Researcher: Here are the two chains, each numbered sequentially from its first residue, so the nanobody's numbers follow no antibody scheme.
Target, an AAA domain-containing protein from Aeromonas veronii: LDLWGQIHSSAEFVWGPSCWHDIRGPVEGKHFVPKQALHVLKMLEDYLQHHETLPDVYIITPFKQIKKELQSYLKKALSSHEKLGTPLQEWLTHRIGTVHTFQGQEEKNVILVLGLSIDKSGAANWASSKPNLLNVALTRAQKRVYIVGCKETWGSLPFFSDALKDLESKPVVQANRAISLPSMQGDTYLKVPSYS
Starting binder, a nanobody: QVQLVESGGGLVQPGGSLRLSCAASGFHLRLFDASWVRQAPGEGFEWVSSIDDDGNTYDGDSAKGRFTTSRDDAKNTLYLQMSNLQPEDTGVYYCATFSLFSPDPEYASWGQGTQVTVSS
Where does the binder sit?

Modeller: Mostly against a target helix that includes His39, Lys42, Met43, Glu45, Asp46 and Gln49, plus nearby loops around Val14 and Ala178. The binder's CDR1 lies along the helix, with Phe32 on Glu45, Asp46 and Gln49. From CDR3, Phe101 reaches Trp15, His21, His39, Met43 and Asp46. Poses and verdicts alike are model predictions; nothing here has been measured in a laboratory.

Researcher: The first candidate carries three CDR1 mutations: Phe27→Trp, Phe32→Pro and Asp33→Leu. Phe27 packs on the target's Gln49, Phe32 covers Glu45, Asp46 and Gln49, and Asp33 just reaches Asn176. Could you say whether the binder then attaches to the target better than before?

Modeller: No, it is predicted to attach less well, so the starting design stays the best. The model cannot place the new side chains reliably. One likely factor is that Pro32 has no aromatic ring to cover the helix, but the three changes can't be separated.

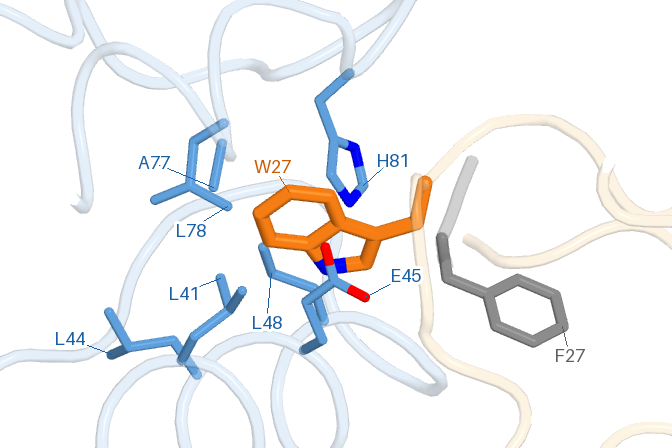
Phe27→Trp laid onto the earlier pose, near target residues Leu41, Leu44, Glu45, Leu48, Ala77, Leu78 and His81 (old side chain gray, new orange, target blue). These views use one predicted model apiece and draw its polar contacts as dashes; the description keeps to bonds found in a majority of the models.

Researcher: True or false: Phe101→Tyr, Ser102→Gly and Tyr107→Asp, all in CDR3, would cost the binder some of its binding? Phe101 packs on Trp15, His21, His39, Met43 and Asp46 of the target. Ser102 lies near Val14 and Val173, and Tyr107 packs on Val14 and His50, with a backbone hydrogen bond to His50.

Modeller: True, a loss is predicted, and the starting design remains the best. Again there is no reliable placement to read contacts from. Asp107 swaps an aromatic ring for a small charged group, which may suit Val14 poorly, though any of the three could be responsible.

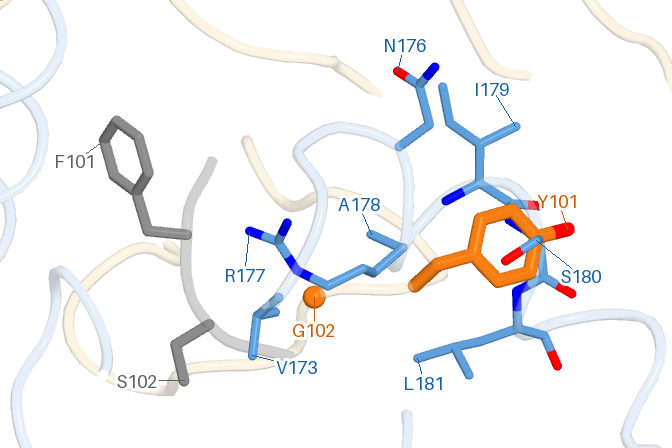
Phe101→Tyr and Ser102→Gly laid onto the earlier pose, near target residues Val173, Asn176, Arg177, Ala178, Ile179, Ser180 and Leu181.

Researcher: Hypothetically, would Asp33→Val alone, in CDR1, make this binder worse or better? Asp33 makes only slight contact with the target's Asn176.

Modeller: Better, by prediction, so Val33 is carried forward. Val33 touches Ala175 only lightly, so the contacts explain little. Perhaps it helps to remove a charge that had no partner on the target.

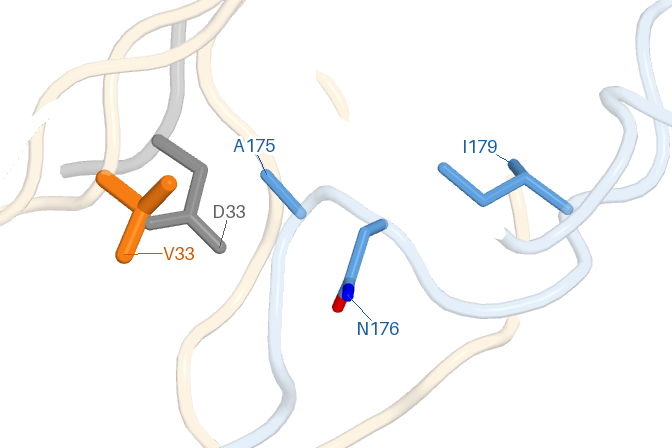
Asp33→Val, with target residues Ala175, Asn176 and Ile179.

Researcher: What happens to binding if we go with Gly26→Tyr and His28→Thr in CDR1 plus Phe98→Lys in CDR3? Gly26 makes a backbone hydrogen bond to the target's His81. His28 packs on Glu45, hydrogen-bonds to it through backbone and side chain, and also bonds to Ser80. Phe98 packs on Ile179.

Modeller: It is predicted to improve, and all three mutations are kept. Tyr26 now packs on Glu52 and Lys83, and Thr28 hydrogen-bonds to Glu45 and His81. Lys98 only grazes Gln49. The binder also shifts, bringing its Gln3 onto Gln49 and His51, while Asp53 loses its salt bridge with Lys42. Tyr26's larger contact surface may help, but the gain belongs to the trio.

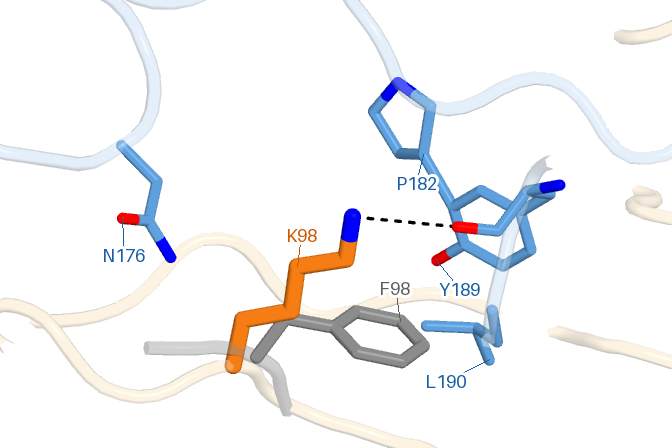
Phe98→Lys, the old binder laid onto the new pose, with target residues Asn176, Pro182, Tyr189 and Leu190.

Researcher: Is the Tyr26→Phe variant a poorer binder than the best design so far? Tyr26, in CDR1, packs on the target's Glu52 and Lys83.

Modeller: No, it is predicted to be an equivalent binder, so Tyr26 stays. Phe26 packs on the same two residues. That suggests the ring matters more here than the hydroxyl, the only thing removed.

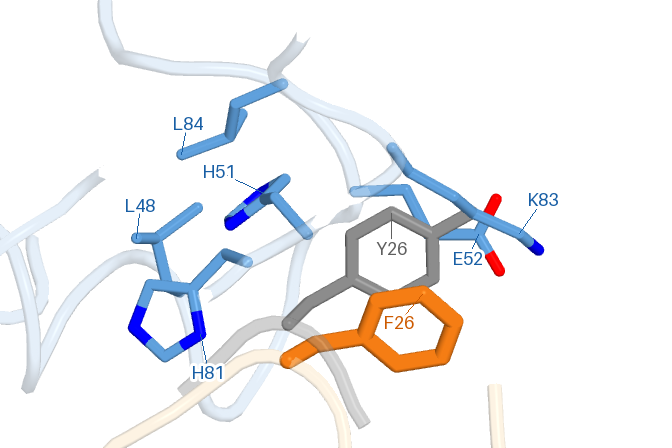
Tyr26→Phe, with target residues Leu48, His51, Glu52, His81, Lys83 and Leu84.

Researcher: Now Lys98→Phe, in CDR3, restoring the starting residue at that position alone. Lys98 barely meets the target's Gln49. Could you say whether the binder attaches better than before?

Modeller: No, less well, by prediction, and Lys98 stays. Phe98 does pack on Ile179, Leu181 and Leu190, but the binder shifts and Gln3 loses its contacts with Gln49 and His51. The new greasy contacts apparently don't repay what the shift costs.

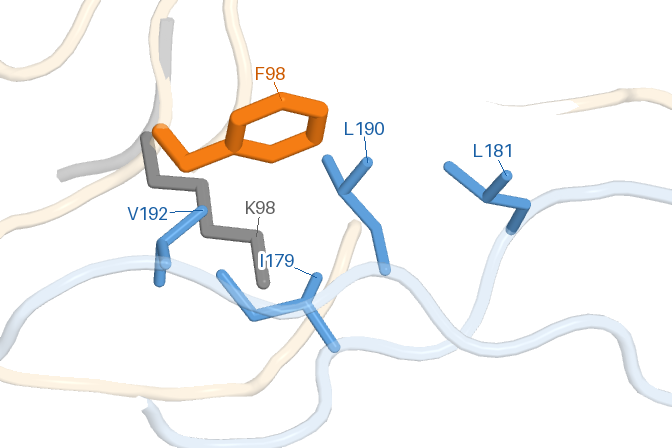
Lys98→Phe, the old binder laid onto the new pose, with target residues Ile179, Leu181, Leu190 and Val192.

Researcher: True or false: Phe101→Ala, in CDR3, would cost the binder some of its binding? Phe101 now packs on Trp15, His21, His39, Lys42, Met43, Asp46 and Val173 of the target, with a backbone hydrogen bond to Asp46.

Modeller: True, and the predicted loss is large; Phe101 stays. The model finds no dependable position for Ala101. Its methyl group is far too small to replace the ring's packing, which probably accounts for much of the drop.

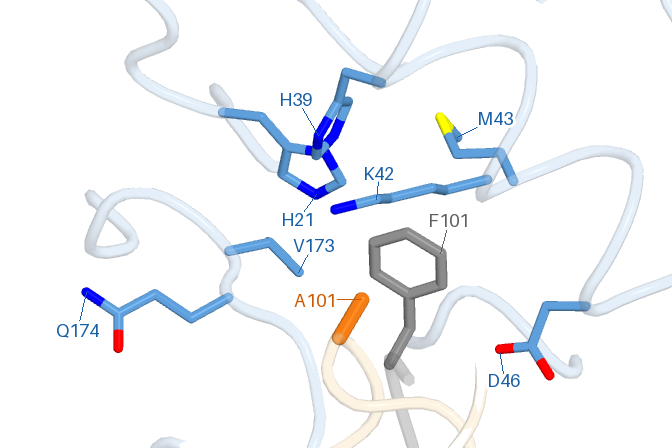
Phe101→Ala laid onto the earlier pose, near target residues His21, His39, Lys42, Met43, Asp46, Val173 and Gln174.

Researcher: Hypothetically, would Ala108→Thr, near the end of CDR3, make the binder worse or better? Ala108 lightly touches the target's His50.

Modeller: Worse, according to the prediction, so Ala108 stays. Thr108 packs on His50 and Asp53 regains its salt bridge with Lys42, yet the binder moves and Gln3 gives up Gln49 and His51. The extra bulk may force that shift.

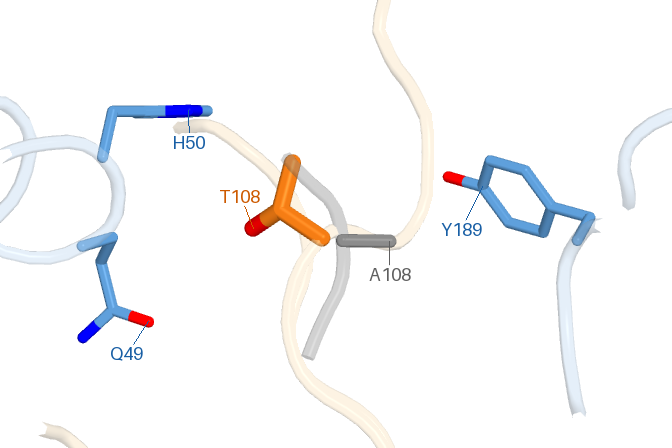
Ala108→Thr, the old binder laid onto the new pose, with target residues Gln49, His50 and Tyr189.

Researcher: What happens to binding if we go with Asp53→Val in CDR2 plus Asp104→His and Glu106→Tyr in CDR3? Asp53 has no lasting contact with the target at this point, Asp104 brushes Ala11, and Glu106 brushes His50.

Modeller: It is predicted to get much weaker, and none of the three is kept. His104 hydrogen-bonds to Glu12 and Tyr106 packs on Trp4, but the pose shifts and Gln3 again loses its contacts. Removing three negative charges may hurt near a site containing Lys42 and Arg177; the contacts alone don't settle it.

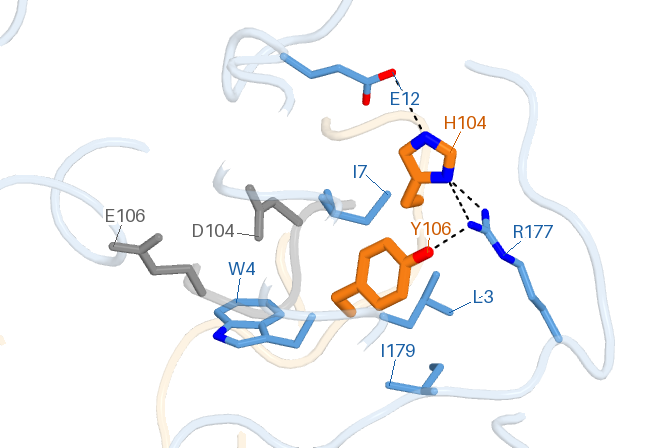
Glu106→Tyr and Asp104→His, the old binder laid onto the new pose, with target residues Leu3, Trp4, Ile7, Glu12, Arg177 and Ile179.

Researcher: Is the Lys98→Asn variant a poorer binder than the best design so far? Lys98, in CDR3, still has only its faint contact with the target's Gln49.

Modeller: No, it is predicted to be a better binder, so Asn98 is carried forward. Its side chain hydrogen-bonds to the backbone of Asn176, its own backbone bonds to Gln49, and it packs on Ile179. Elsewhere, Asp52 gains a salt bridge with Arg177. A compact polar side chain seems to suit this spot.

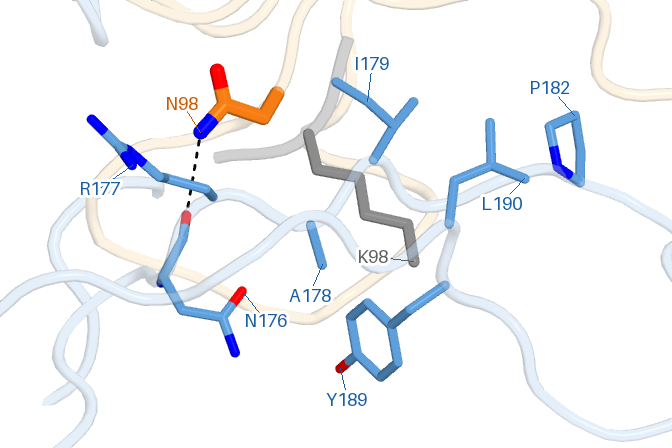
Lys98→Asn, with target residues Asn176, Arg177, Ala178, Ile179, Pro182, Tyr189 and Leu190.

Researcher: Next, Asp53→His and Tyr58→Ser in CDR2, with Asp104→His in CDR3. Asp53 now forms a salt bridge with the target's Arg177, Tyr58 packs on Val192 and Pro193, and Asp104 lies near Ser180 and Tyr189. Could you say whether the binder attaches better than before?

Modeller: No, far less well, by prediction, and the best design so far is unchanged. His53 only skims Leu38 and Lys42, Ser58 has no lasting contact, and His104 packs on Val173 in a shifted pose. Losing both the salt bridge and the tyrosine's packing is a plausible cause, but the shares are unknown.

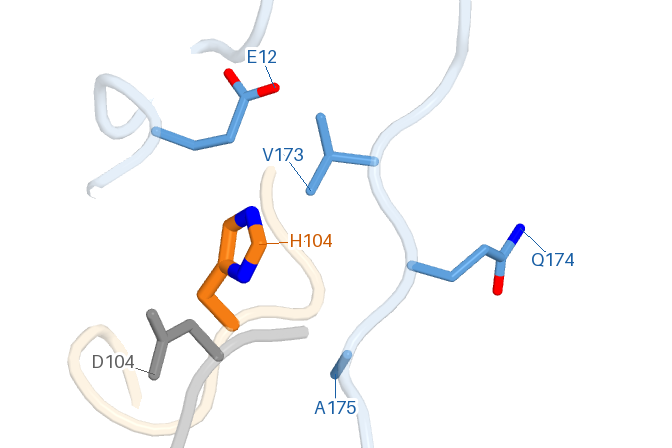
Asp104→His, with target residues Glu12, Val173, Gln174 and Ala175.

Researcher: True or false: Phe32→Asn alone, in CDR1, would cost the binder some of its binding? Phe32 packs on the target's Glu45, Asp46 and Gln49.

Modeller: True, with a large predicted loss, so Phe32 stays. Asn32 gets no trustworthy placement. Being smaller and without an aromatic ring, it probably can't cover the helix as Phe32 does.

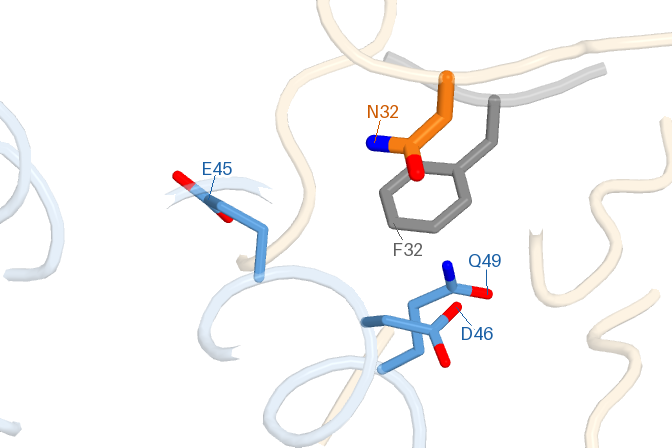
Phe32→Asn, with target residues Glu45, Asp46 and Gln49.

Researcher: Hypothetically, would Ser35→Leu in CDR1 with Thr97→Gly and Pro103→Asp in CDR3 make the binder worse or better? Ser35 sits close to the target's Ile179 and Leu190, Thr97 hydrogen-bonds to Gln49, and Pro103 packs on Tyr189, with backbone hydrogen bonds to Ser180 and Tyr189.

Modeller: Far worse, by prediction, and all three original residues stay. The interface can't be modelled with confidence. Gly97 has no side chain to hydrogen-bond to Gln49, which may contribute, but nothing isolates it.

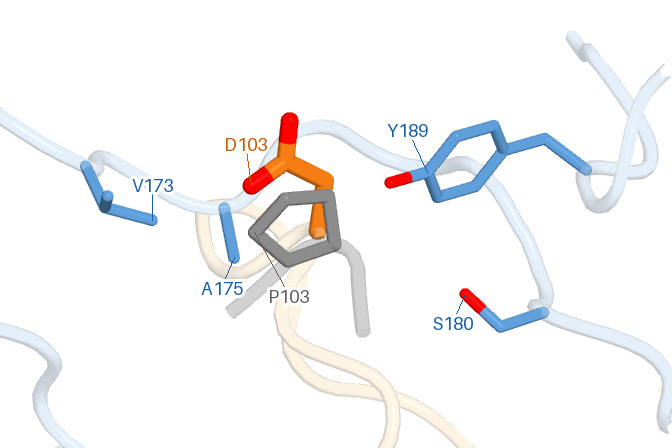
Pro103→Asp laid onto the earlier pose, near target residues Val173, Ala175, Ser180 and Tyr189.

Researcher: What happens to binding if we go with Asn98→Ser in CDR3? Asn98 hydrogen-bonds to the target's Gln49 and to the backbone of Asn176, and packs on Ile179.

Modeller: It is predicted to get much weaker, so Asn98 stays. Ser98 only skims Gln49, Ala178 and Ile179, and both hydrogen bonds disappear. Serine is polar too, but its shorter side chain probably reaches too little.

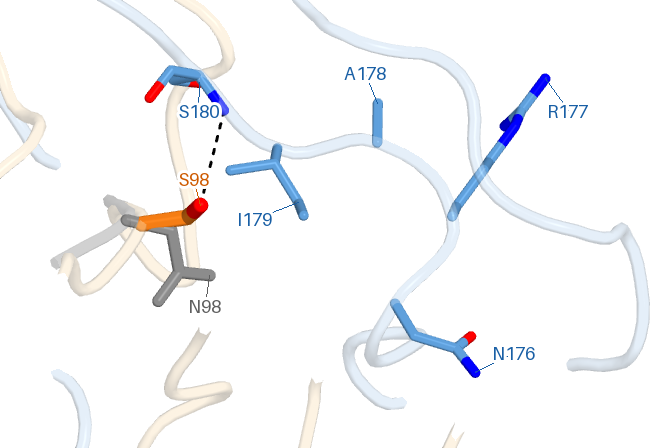
Asn98→Ser, with target residues Asn176, Arg177, Ala178, Ile179 and Ser180.

Researcher: Is the variant with Leu31→Val in CDR1, Asp52→Val in CDR2 and Thr97→Gly in CDR3 a poorer binder than the best design so far? Leu31 packs on the target's Glu45, Asp52 forms a salt bridge with Arg177, and Thr97 hydrogen-bonds to Gln49.

Modeller: Yes, a far poorer binder, by prediction, and nothing is carried forward. The binder adopts a different pose, with Val31 on Phe159 and no lasting contact from Val52 or Gly97. Uncharged Val52 cannot keep the salt bridge, a likely part of the loss among three changes.

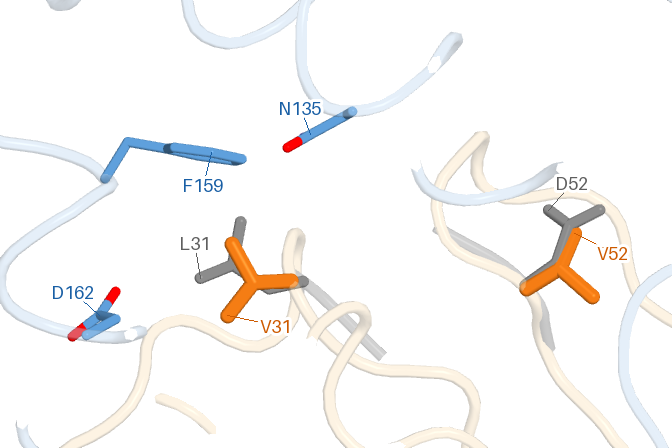
Asp52→Val and Leu31→Val, the old binder laid onto the new pose, with target residues Asn135, Phe159 and Asp162.

Researcher: Which design stands at the end?

Modeller: The one with Asn98, which also carries Tyr26, Thr28 and Val33. It is predicted to bind far better than the starting design.
Final binder: QVQLVESGGGLVQPGGSLRLSCAASYFTLRLFVASWVRQAPGEGFEWVSSIDDDGNTYDGDSAKGRFTTSRDDAKNTLYLQMSNLQPEDTGVYYCATNSLFSPDPEYASWGQGTQVTVSS

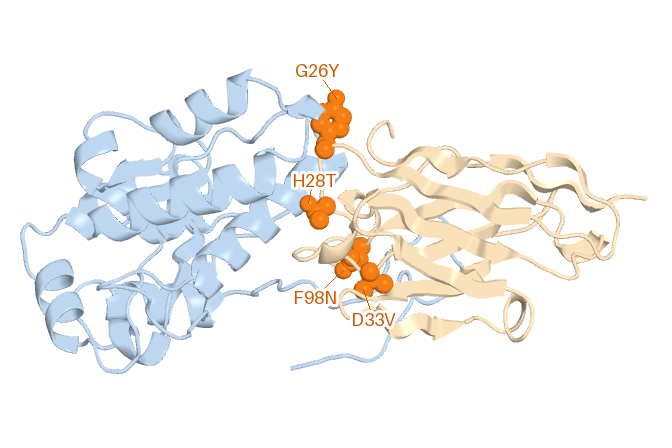
The whole final complex, target pale blue and binder pale orange, with the side chains that differ from the start as orange spheres.

Researcher: So what does this target want from a binder?

Modeller: The predictions favor large aromatic side chains at two anchors. Phe101 fills the area around Trp15, His21 and Met43, and Phe32 covers Glu45, Asp46 and Gln49. Cutting either down alone, to Ala101 or Asn32, is predicted to be very costly. Whether Tyr101 would do is open, since it came with two other mutations.

Position 98 favors Asn, which reaches Asn176, Gln49 and Ile179. Lys ranks below it, Phe below Lys, and Ser far below Asn, so neither greasy bulk nor polarity alone is enough. At position 33, Val is favored over Asp; Leu was never seen alone. Position 26 accepts Tyr or Phe against Glu52 and Lys83, while position 108 favors small Ala over Thr.

Keeping the acidic CDR2 residues near Arg177 looks prudent, along with Tyr58 on Val192 and Pro193, Thr97 on Gln49, and Pro103 by Tyr189. Those lessons are weaker, because each of these residues changed only in company. Above all, avoid judging a mutation by its new contacts alone: Phe98 and Thr108 both gain packing, yet both are predicted to weaken binding as the whole binder shifts.